# Fitting a nanobody around an acyltransferase tryptophan

A tryptophan on one of the target's strands sits in the middle of this site, with the nanobody's CDR2 and CDR3 meeting around it. The target is an acyltransferase from Bacteroidota. Every structure and outcome here is computed, and none has been checked experimentally.

Target sequence: MMINVTPIKRFHVGNHGIIEEHSVVNNGVGDILVRDNSLIGLRNTIIEPITIGNNAIIAQNVAFSGLNRNYENINCSIQKKDVSTAPTKIKDECWIGTKAVITTGLTVGKHSIIAAESVVTKDIPNYCIAAGNPASIIKKQNGNTKRWEKI

Starting nanobody: EVQLVESGGGLVQPGGSLRLSCAASGRSIRHDVMAWYRQAPGKGRELVAGIFLSTYIEYADSVKGRFTISRDNAKNTLYLQMNSLRPEDTAVYYCAAGSGLDGNPDLDDEKRYDYWGQGTLVTVSS

In silico complex, binder last:
């Protein structure tokens, strides 16, 4: 499938990176950077600057959405000067489940999992599983035993 | 055509060890969820261990501390190191693979695995 790449700042995919059938939404906001060995599945919606780390999996129909930002802008009538333009960051070894929604500007920490259909509105720490709408941490990897334990 | 081929099964005494291998061809396993299942005579198939990426690993309670799942993406191969084997570990062991794109974090969902090997028999007996 062809990717329509016009007037995007940068679009970079590292070694062995795979992007399945999906179009990058061309709004000119910022870079899309995907590091090595990462897989981006079908029909993902990417509207904001984004960095995806090594060995990450973005499943299908995931939305990286600014809807919360638009709602906040409507409710915030005064200061817009320091509106974050920081990229959304999906760190190394993350797994983002099908139909998840990730609010732009957030960081999903390394080795973390976002369950399918979750709505993530806050940063996710490393080695966590988050689920729900709004998403909350439901498991963490124990650093000593390496087991994934319910919180 | 995608194929998963298990090897390393056999007869072993209680307390012994075996290492199972699952060589994949026709598909890279790098982005797959991989698992070992087993089926004892007269019983349903059950998860032994599942792995996704490098650190998302689950084990059946009955094998925790004795079995270790691992993968080598460069060799396109999944492994199961089985130590301290018991008679109740006797079963046909199956390798399974499914796409990580399904977004299903449940490693013990048989329906998520599209590809299965033919199985290798492990017999633990005196």

Numbering runs sequentially along each chain, without an antibody scheme, which makes that tryptophan Trp95. Substitutions are always in the binder, and each mutant is built on the best design so far, the incumbent.

## CDR3 and CDR2 around target Trp95

Start with L53K/G100E/G103V. Binder Leu53 rests against target Glu93, Gly100 hydrogen-bonds through its backbone to target Trp95, and Gly103 grazes the same tryptophan and its surroundings. Given these substitutions, the model expects greatly diminished binding. It cannot place the mutant reliably, so crowding where the glycines were is only a guess.

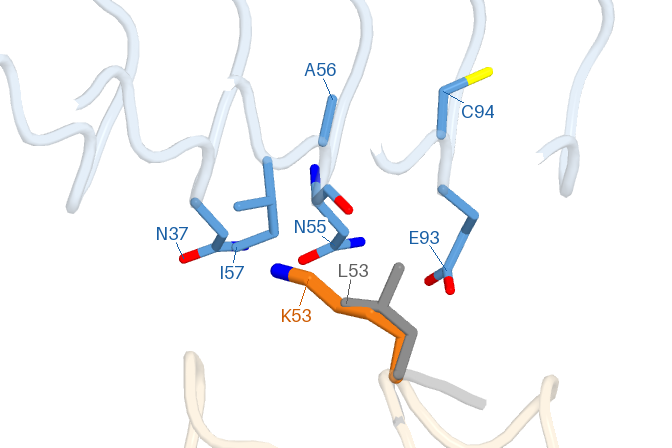
L53K laid onto the earlier pose near target Ile57, Glu93 and Cys94, with the old side chain gray, the new one orange and target residues blue. Dashes in these pictures mark polar contacts in a single prediction; the text goes by what most predictions agree on, which may be fewer bonds.

D102I/P105W replaces an aspartate whose backbone bonds to target Thr98 and a proline that just brushes target Trp95. In the prediction, this mutant seems to bind more strongly than the incumbent, and it is carried forward. Ile102 makes little contact, but Trp105 spreads across target Trp95, Ala115, Ile129, Ile138 and Lys139. Covering that mostly hydrophobic patch is a plausible explanation, although the two substitutions are not separated.

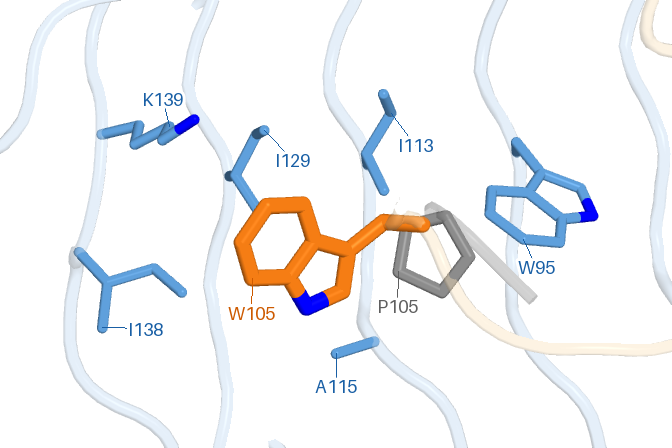
P105W beside target Trp95, Ala115, Ile129, Ile138 and Lys139.

Y56F/W105V changes that new tryptophan along with binder Tyr56, which lies on target Ile113, Ile129 and Trp148. Predicted affinity worsens sharply. Val105 reaches only target Trp95 and Ile113, Phe56 moves toward target Glu93, and binder Ser54 loses its hydrogen bonds to that glutamate. Valine is probably too small for the patch, though the CDR2 rearrangement may also matter.

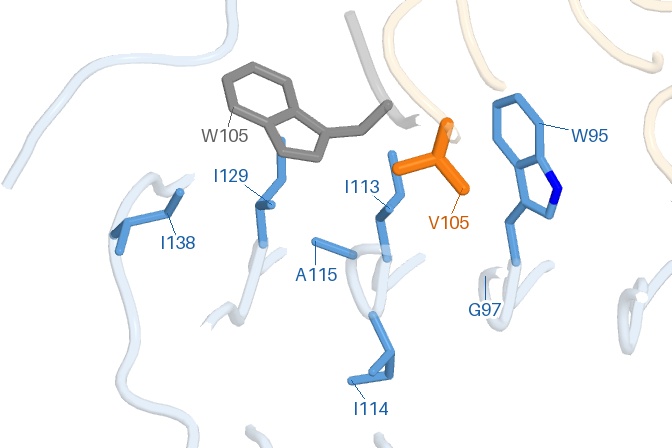
W105V among target Trp95, Ile113, Ala115, Ile129 and Ile138.

I102E/G103A alters two residues that only skim the target, around its Trp95 and Thr98. The mutant is expected to bind on par with the incumbent, which stays. Ala103 now leans on target Trp95, while Glu102 hardly reaches target Gln60. Position 102 is probably exposed enough to take either a hydrophobic or a charged side chain.

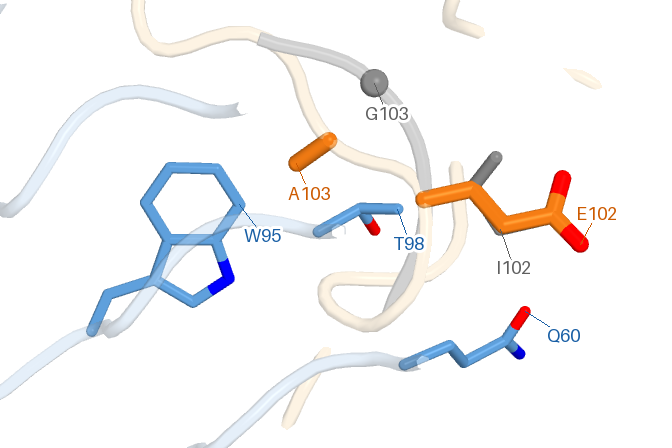
G103A and I102E near target Gln60, Trp95 and Thr98.

## CDR2 and the loops on either side

In R30N/Y56F, the outgoing CDR1 arginine contacts target Asn37, and the tyrosine covers target Ile113, Ile129 and Trp148. Carrying both substitutions, the binder is predicted to bind far worse than the incumbent. No dependable pose emerges, so contacts cannot tell us which change is responsible.

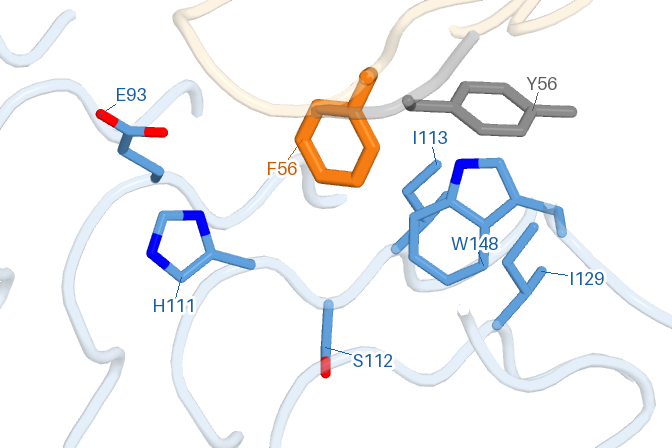
Y56F with target His111, Ile113, Ile129 and Trp148.

F52I/G103R swaps a phenylalanine lying against target Ile57 and Trp95, plus the loosely contacting Gly103. In the model, the pair renders the binder about as sticky as before, and it is not kept. Both new side chains merely graze target Trp95, while binder Tyr56 gains a hydrogen bond to target Lys139. The ring at 52 looks dispensable, or its loss is offset.

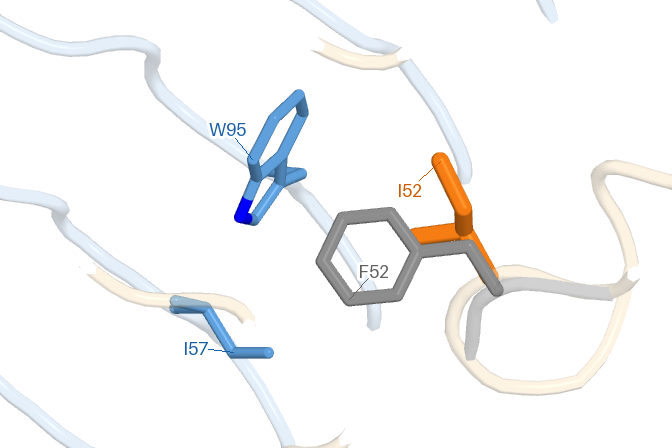
F52I next to target Ile57 and Trp95.

L53N/L101V/W105D touches three hydrophobic contacts: Leu53 on target Ile57, Glu93 and Cys94; Leu101 on target Leu39, Gly41 and Ala59; and Trp105 on its patch. Given this set, the model expects much weaker binding and finds no convincing arrangement. Losing so much nonpolar surface, while offering a carboxylate to isoleucines, is the likely cost.

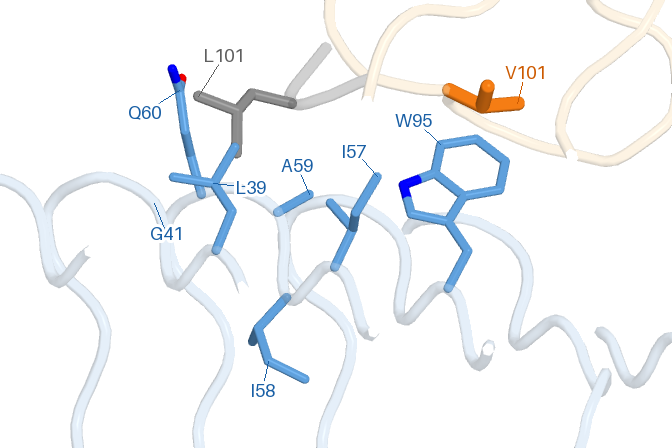
L101V laid onto the earlier pose, near target Leu39, Gly41 and Ala59.

Y56N/N104S takes the tyrosine off target Ile113, Ile129 and Trp148 and shortens an asparagine that lightly meets target Trp95, Ala115 and Ala116. As modelled, the mutant seems to bind far less strongly than the incumbent. Asn56 keeps only target Trp148, binder Thr55 loses its backbone bond to that residue, and binder Glu58 loses its salt bridge to target Lys139. A ring at 56 may help seat the whole loop.

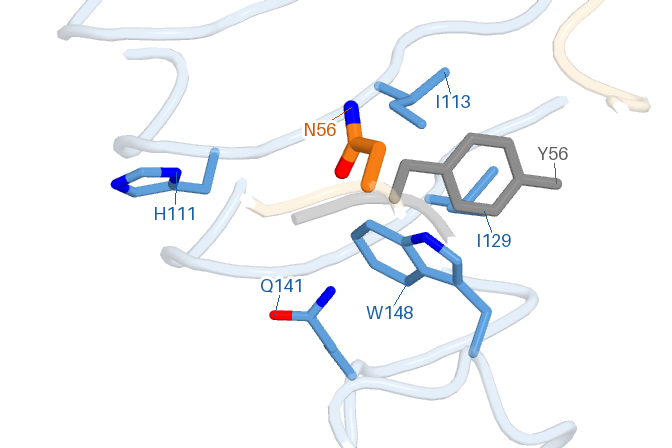
Y56N facing target Ile113, Ile129 and Trp148.

F52I/S54T/G100A revisits Phe52, on target Ile57 and Trp95, together with Ser54, hydrogen-bonded to target Glu93, and Gly100, bonded to target Trp95. Predicted affinity improves, making this the incumbent. Thr54 and Ala100 keep those hydrogen bonds and add packing, the former on target Glu93 and the latter on target Ile57 and Trp95. Ile52 also sits against that tryptophan. The added methyl groups at 54 and 100 plausibly fill small gaps, but no single substitution can take the credit.

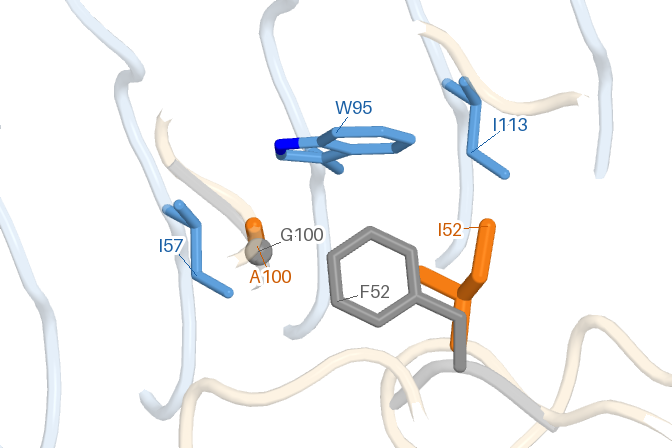
G100A and F52I around target Ile57, Trp95 and Ile113.

## The flanks near target Leu39 and Trp148

Y56F/L101Y/N104K removes the hydroxyl that bonds to target Lys139, enlarges the leucine on target Leu39, Gly41, Ala59 and Gln60, and replaces an asparagine now bonded to the backbone of target Ala116. Expected binding is on par with the incumbent, so nothing is adopted. Phe56 retains the tyrosine's packing, Tyr101 reaches target Glu20, and Lys104 rests on target Ala116. Binder Gly103 gains backbone bonds, while Trp105 loses some packing and Glu58 its salt bridge. Gains and losses may cancel, and here at least the hydroxyl at 56 appears optional.

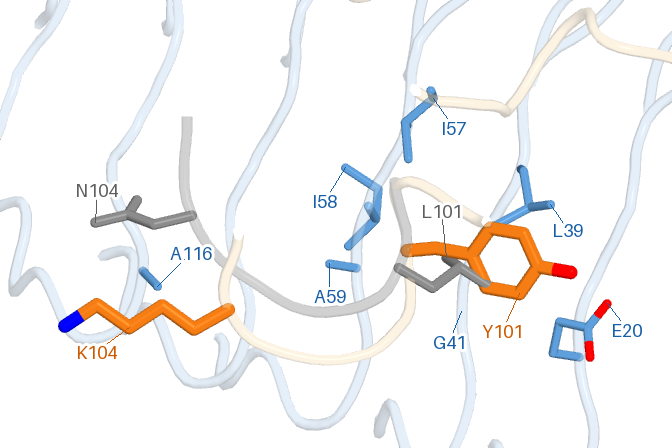
L101Y and N104K with target Glu20, Leu39, Ala59 and Ala116.

I29V/T55S trims Ile29, which has no consistent target contact, and Thr55, which hydrogen-bonds to target His111 and Trp148 and touches target Tyr127. Carrying these, the binder is predicted to bind better than the incumbent and replaces it. Ser55 keeps both hydrogen bonds but drops the Tyr127 contact, and Val29 stays off the interface. The contacts do not explain this gain.

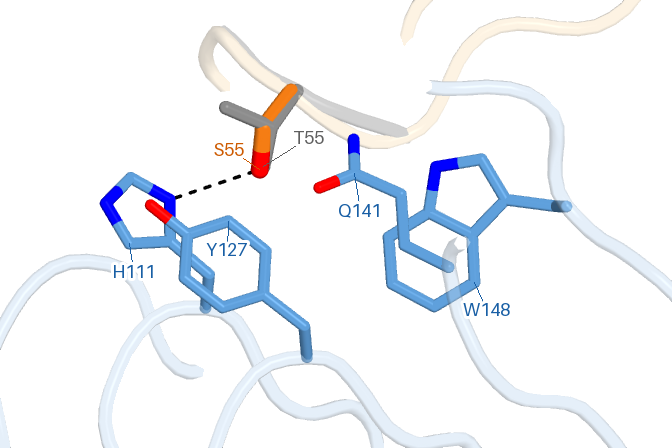
T55S beside target His111, Tyr127, Gln141 and Trp148.

T54D/Y56F/G103R changes the threonine holding target Glu93, the tyrosine spanning target Ile129 and Trp148, and the glycine near target Trp95. In the model, this renders the binder much less sticky. The pose shifts, Asp54 and Arg103 find no stable partners, and Phe56 leaves target Ile129 and Trp148. Repulsion between Asp54 and the target glutamate is a reasonable suspect.

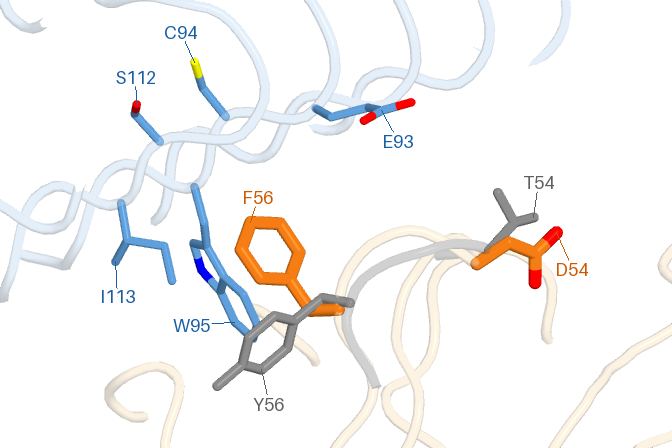
Y56F and T54D near target Glu93, Trp95 and Ile113, with the old binder laid onto the new pose.

L53R/L101S/I102R replaces the leucine on target Ile57, Glu93 and Cys94, the leucine on the patch around target Leu39, and an isoleucine skimming target Gln60 and Thr98. Given these changes, the model expects heavily diminished binding. The binder moves, with Arg53 bonding to the backbone of target Asn37, Asn55 and Ala56, and Ser101 to target Glu20. Arg102 stays peripheral. Binder His31 and Thr54 each lose a hydrogen bond, so the new polar contacts apparently fail to repay the disruption.

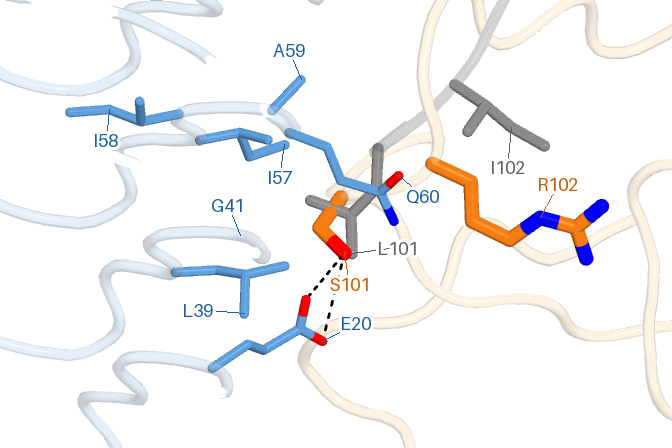
L101S and I102R near target Glu20, Leu39, Ala59 and Gln60.

## Polar contacts and the neighbouring hydrophobic patches

H31R/T54S/E58A involves three polar links. His31 bonds to the backbone of target Asn37 while lying on target Leu39 and Ile57, Thr54 holds target Glu93, and Glu58 pairs with target Lys139. By prediction, the mutant seems to bind far less strongly than the incumbent, and its placement is uncertain. Serine serves at 54 in earlier incumbents, so suspicion falls more on the other two substitutions.

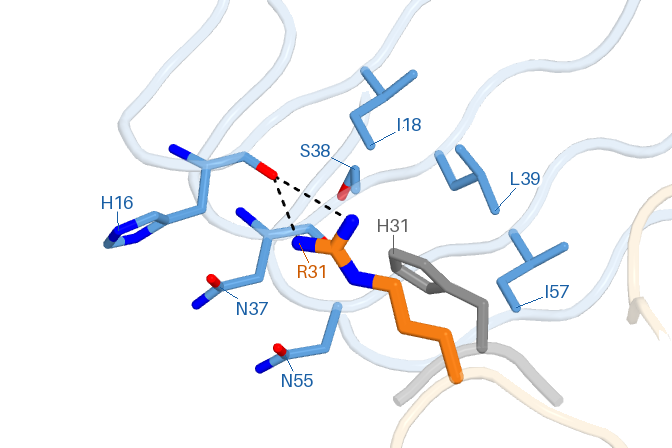
H31R with target Asn37, Leu39 and Ile57.

Y56R/N104D puts charges in place of Tyr56, on target Ile113, Ile129, Trp148 and Lys139, and Asn104, which now only brushes target Trp95. Computed affinity falls steeply. Arg56 keeps just target Ile113 and Trp148, and binder Ser55 loses its backbone bond to the latter. Asp104 remains marginal. A flexible cation is probably a poor stand-in for a ring on a hydrophobic surface next to a lysine.

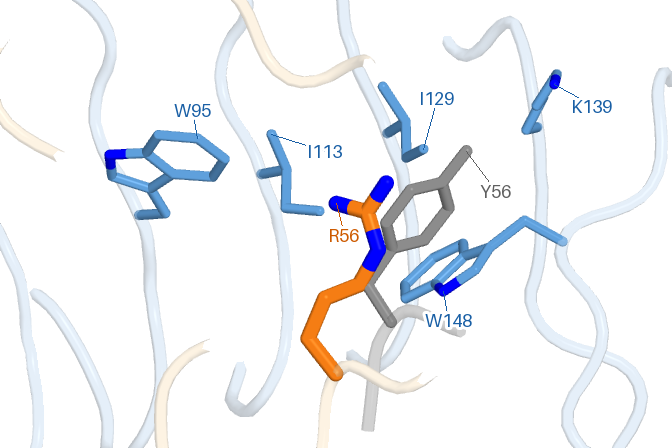
Y56R among target Ile113, Ile129, Lys139 and Trp148.

L101F/N104R/W105S changes the leucine by target Leu39, that same marginal asparagine, and the tryptophan covering target Trp95, Ala115, Ile129, Ile138 and Lys139. The mutant is expected to show weaker binding than the incumbent. Phe101 preserves the leucine's contacts and adds target Glu20, Arg104 hardly engages, and Ser105 has no lasting contact. The vacated tryptophan patch is the likeliest cause.

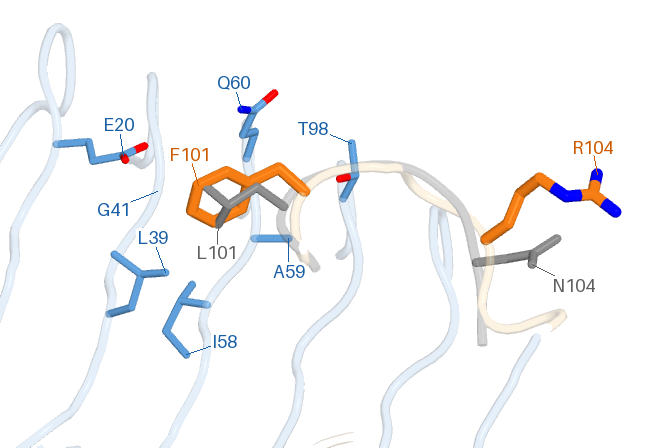
L101F and N104R with target Glu20, Leu39, Gln60 and Thr98.

H31F/T54K/S55M replaces the side chains that hydrogen-bond to target Asn37, Glu93 and His111, respectively. Carrying all three, the binder is modelled as binding far worse than the incumbent. Phe31 disengages, and Lys54 only grazes target His111, forming no salt bridge with the glutamate. Met55 settles onto target Glu93, Cys94 and their neighbours, while binder Leu53 loses those two contacts. The longer side chains probably disturb how CDR2 sits.

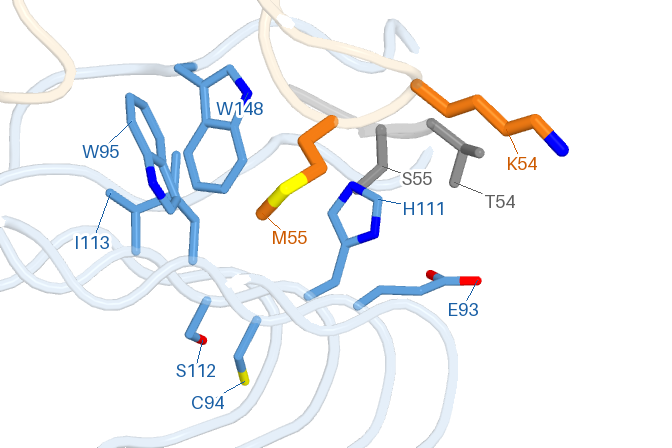
S55M and T54K near target Glu93, Cys94, Trp95 and His111.

## What this target wants

The best design overall carries I29V/F52I/S54T/T55S/G100A/D102I/P105W. It is predicted to bind far better than the starting nanobody, with a confidently modelled interface.

Final sequence: EVQLVESGGGLVQPGGSLRLSCAASGRSVRHDVMAWYRQAPGKGRELVAGIILTSYIEYADSVKGRFTISRDNAKNTLYLQMNSLRPEDTAVYYCAAGSALIGNWDLDDEKRYDYWGQGTLVTVSS

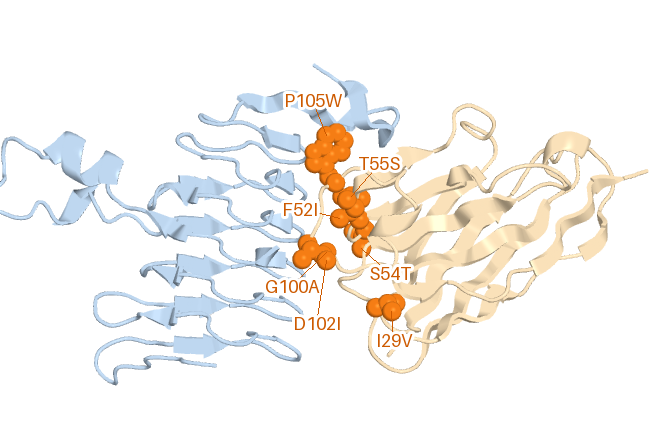
The whole final complex, with the target pale blue, the binder pale orange and side chains that differ from the start as orange spheres.

The predictions favor hydrophobic cover on and around target Trp95, though grouped substitutions make each preference an inference. In the binder, that means tryptophan at 105, a small alanine at 100, leucine at 53, and leucine or an aromatic at 101. Position 56 suits a ring over target Ile113, Ile129 and Trp148, with tyrosine the safer choice.

At the edges, they favor compact polar side chains: His31 toward target Asn37, threonine or serine at 54 toward target Glu93, and serine at 55 toward target His111. Binder Arg30 and Glu58 are worth keeping, while 52, 102 and 103 show some latitude. Avoid shrinking 105, removing the ring at 56, making 53 polar, or putting charge at 54 or bulk at 55. Be wary, too, of new hydrogen bonds that come at the price of existing packing.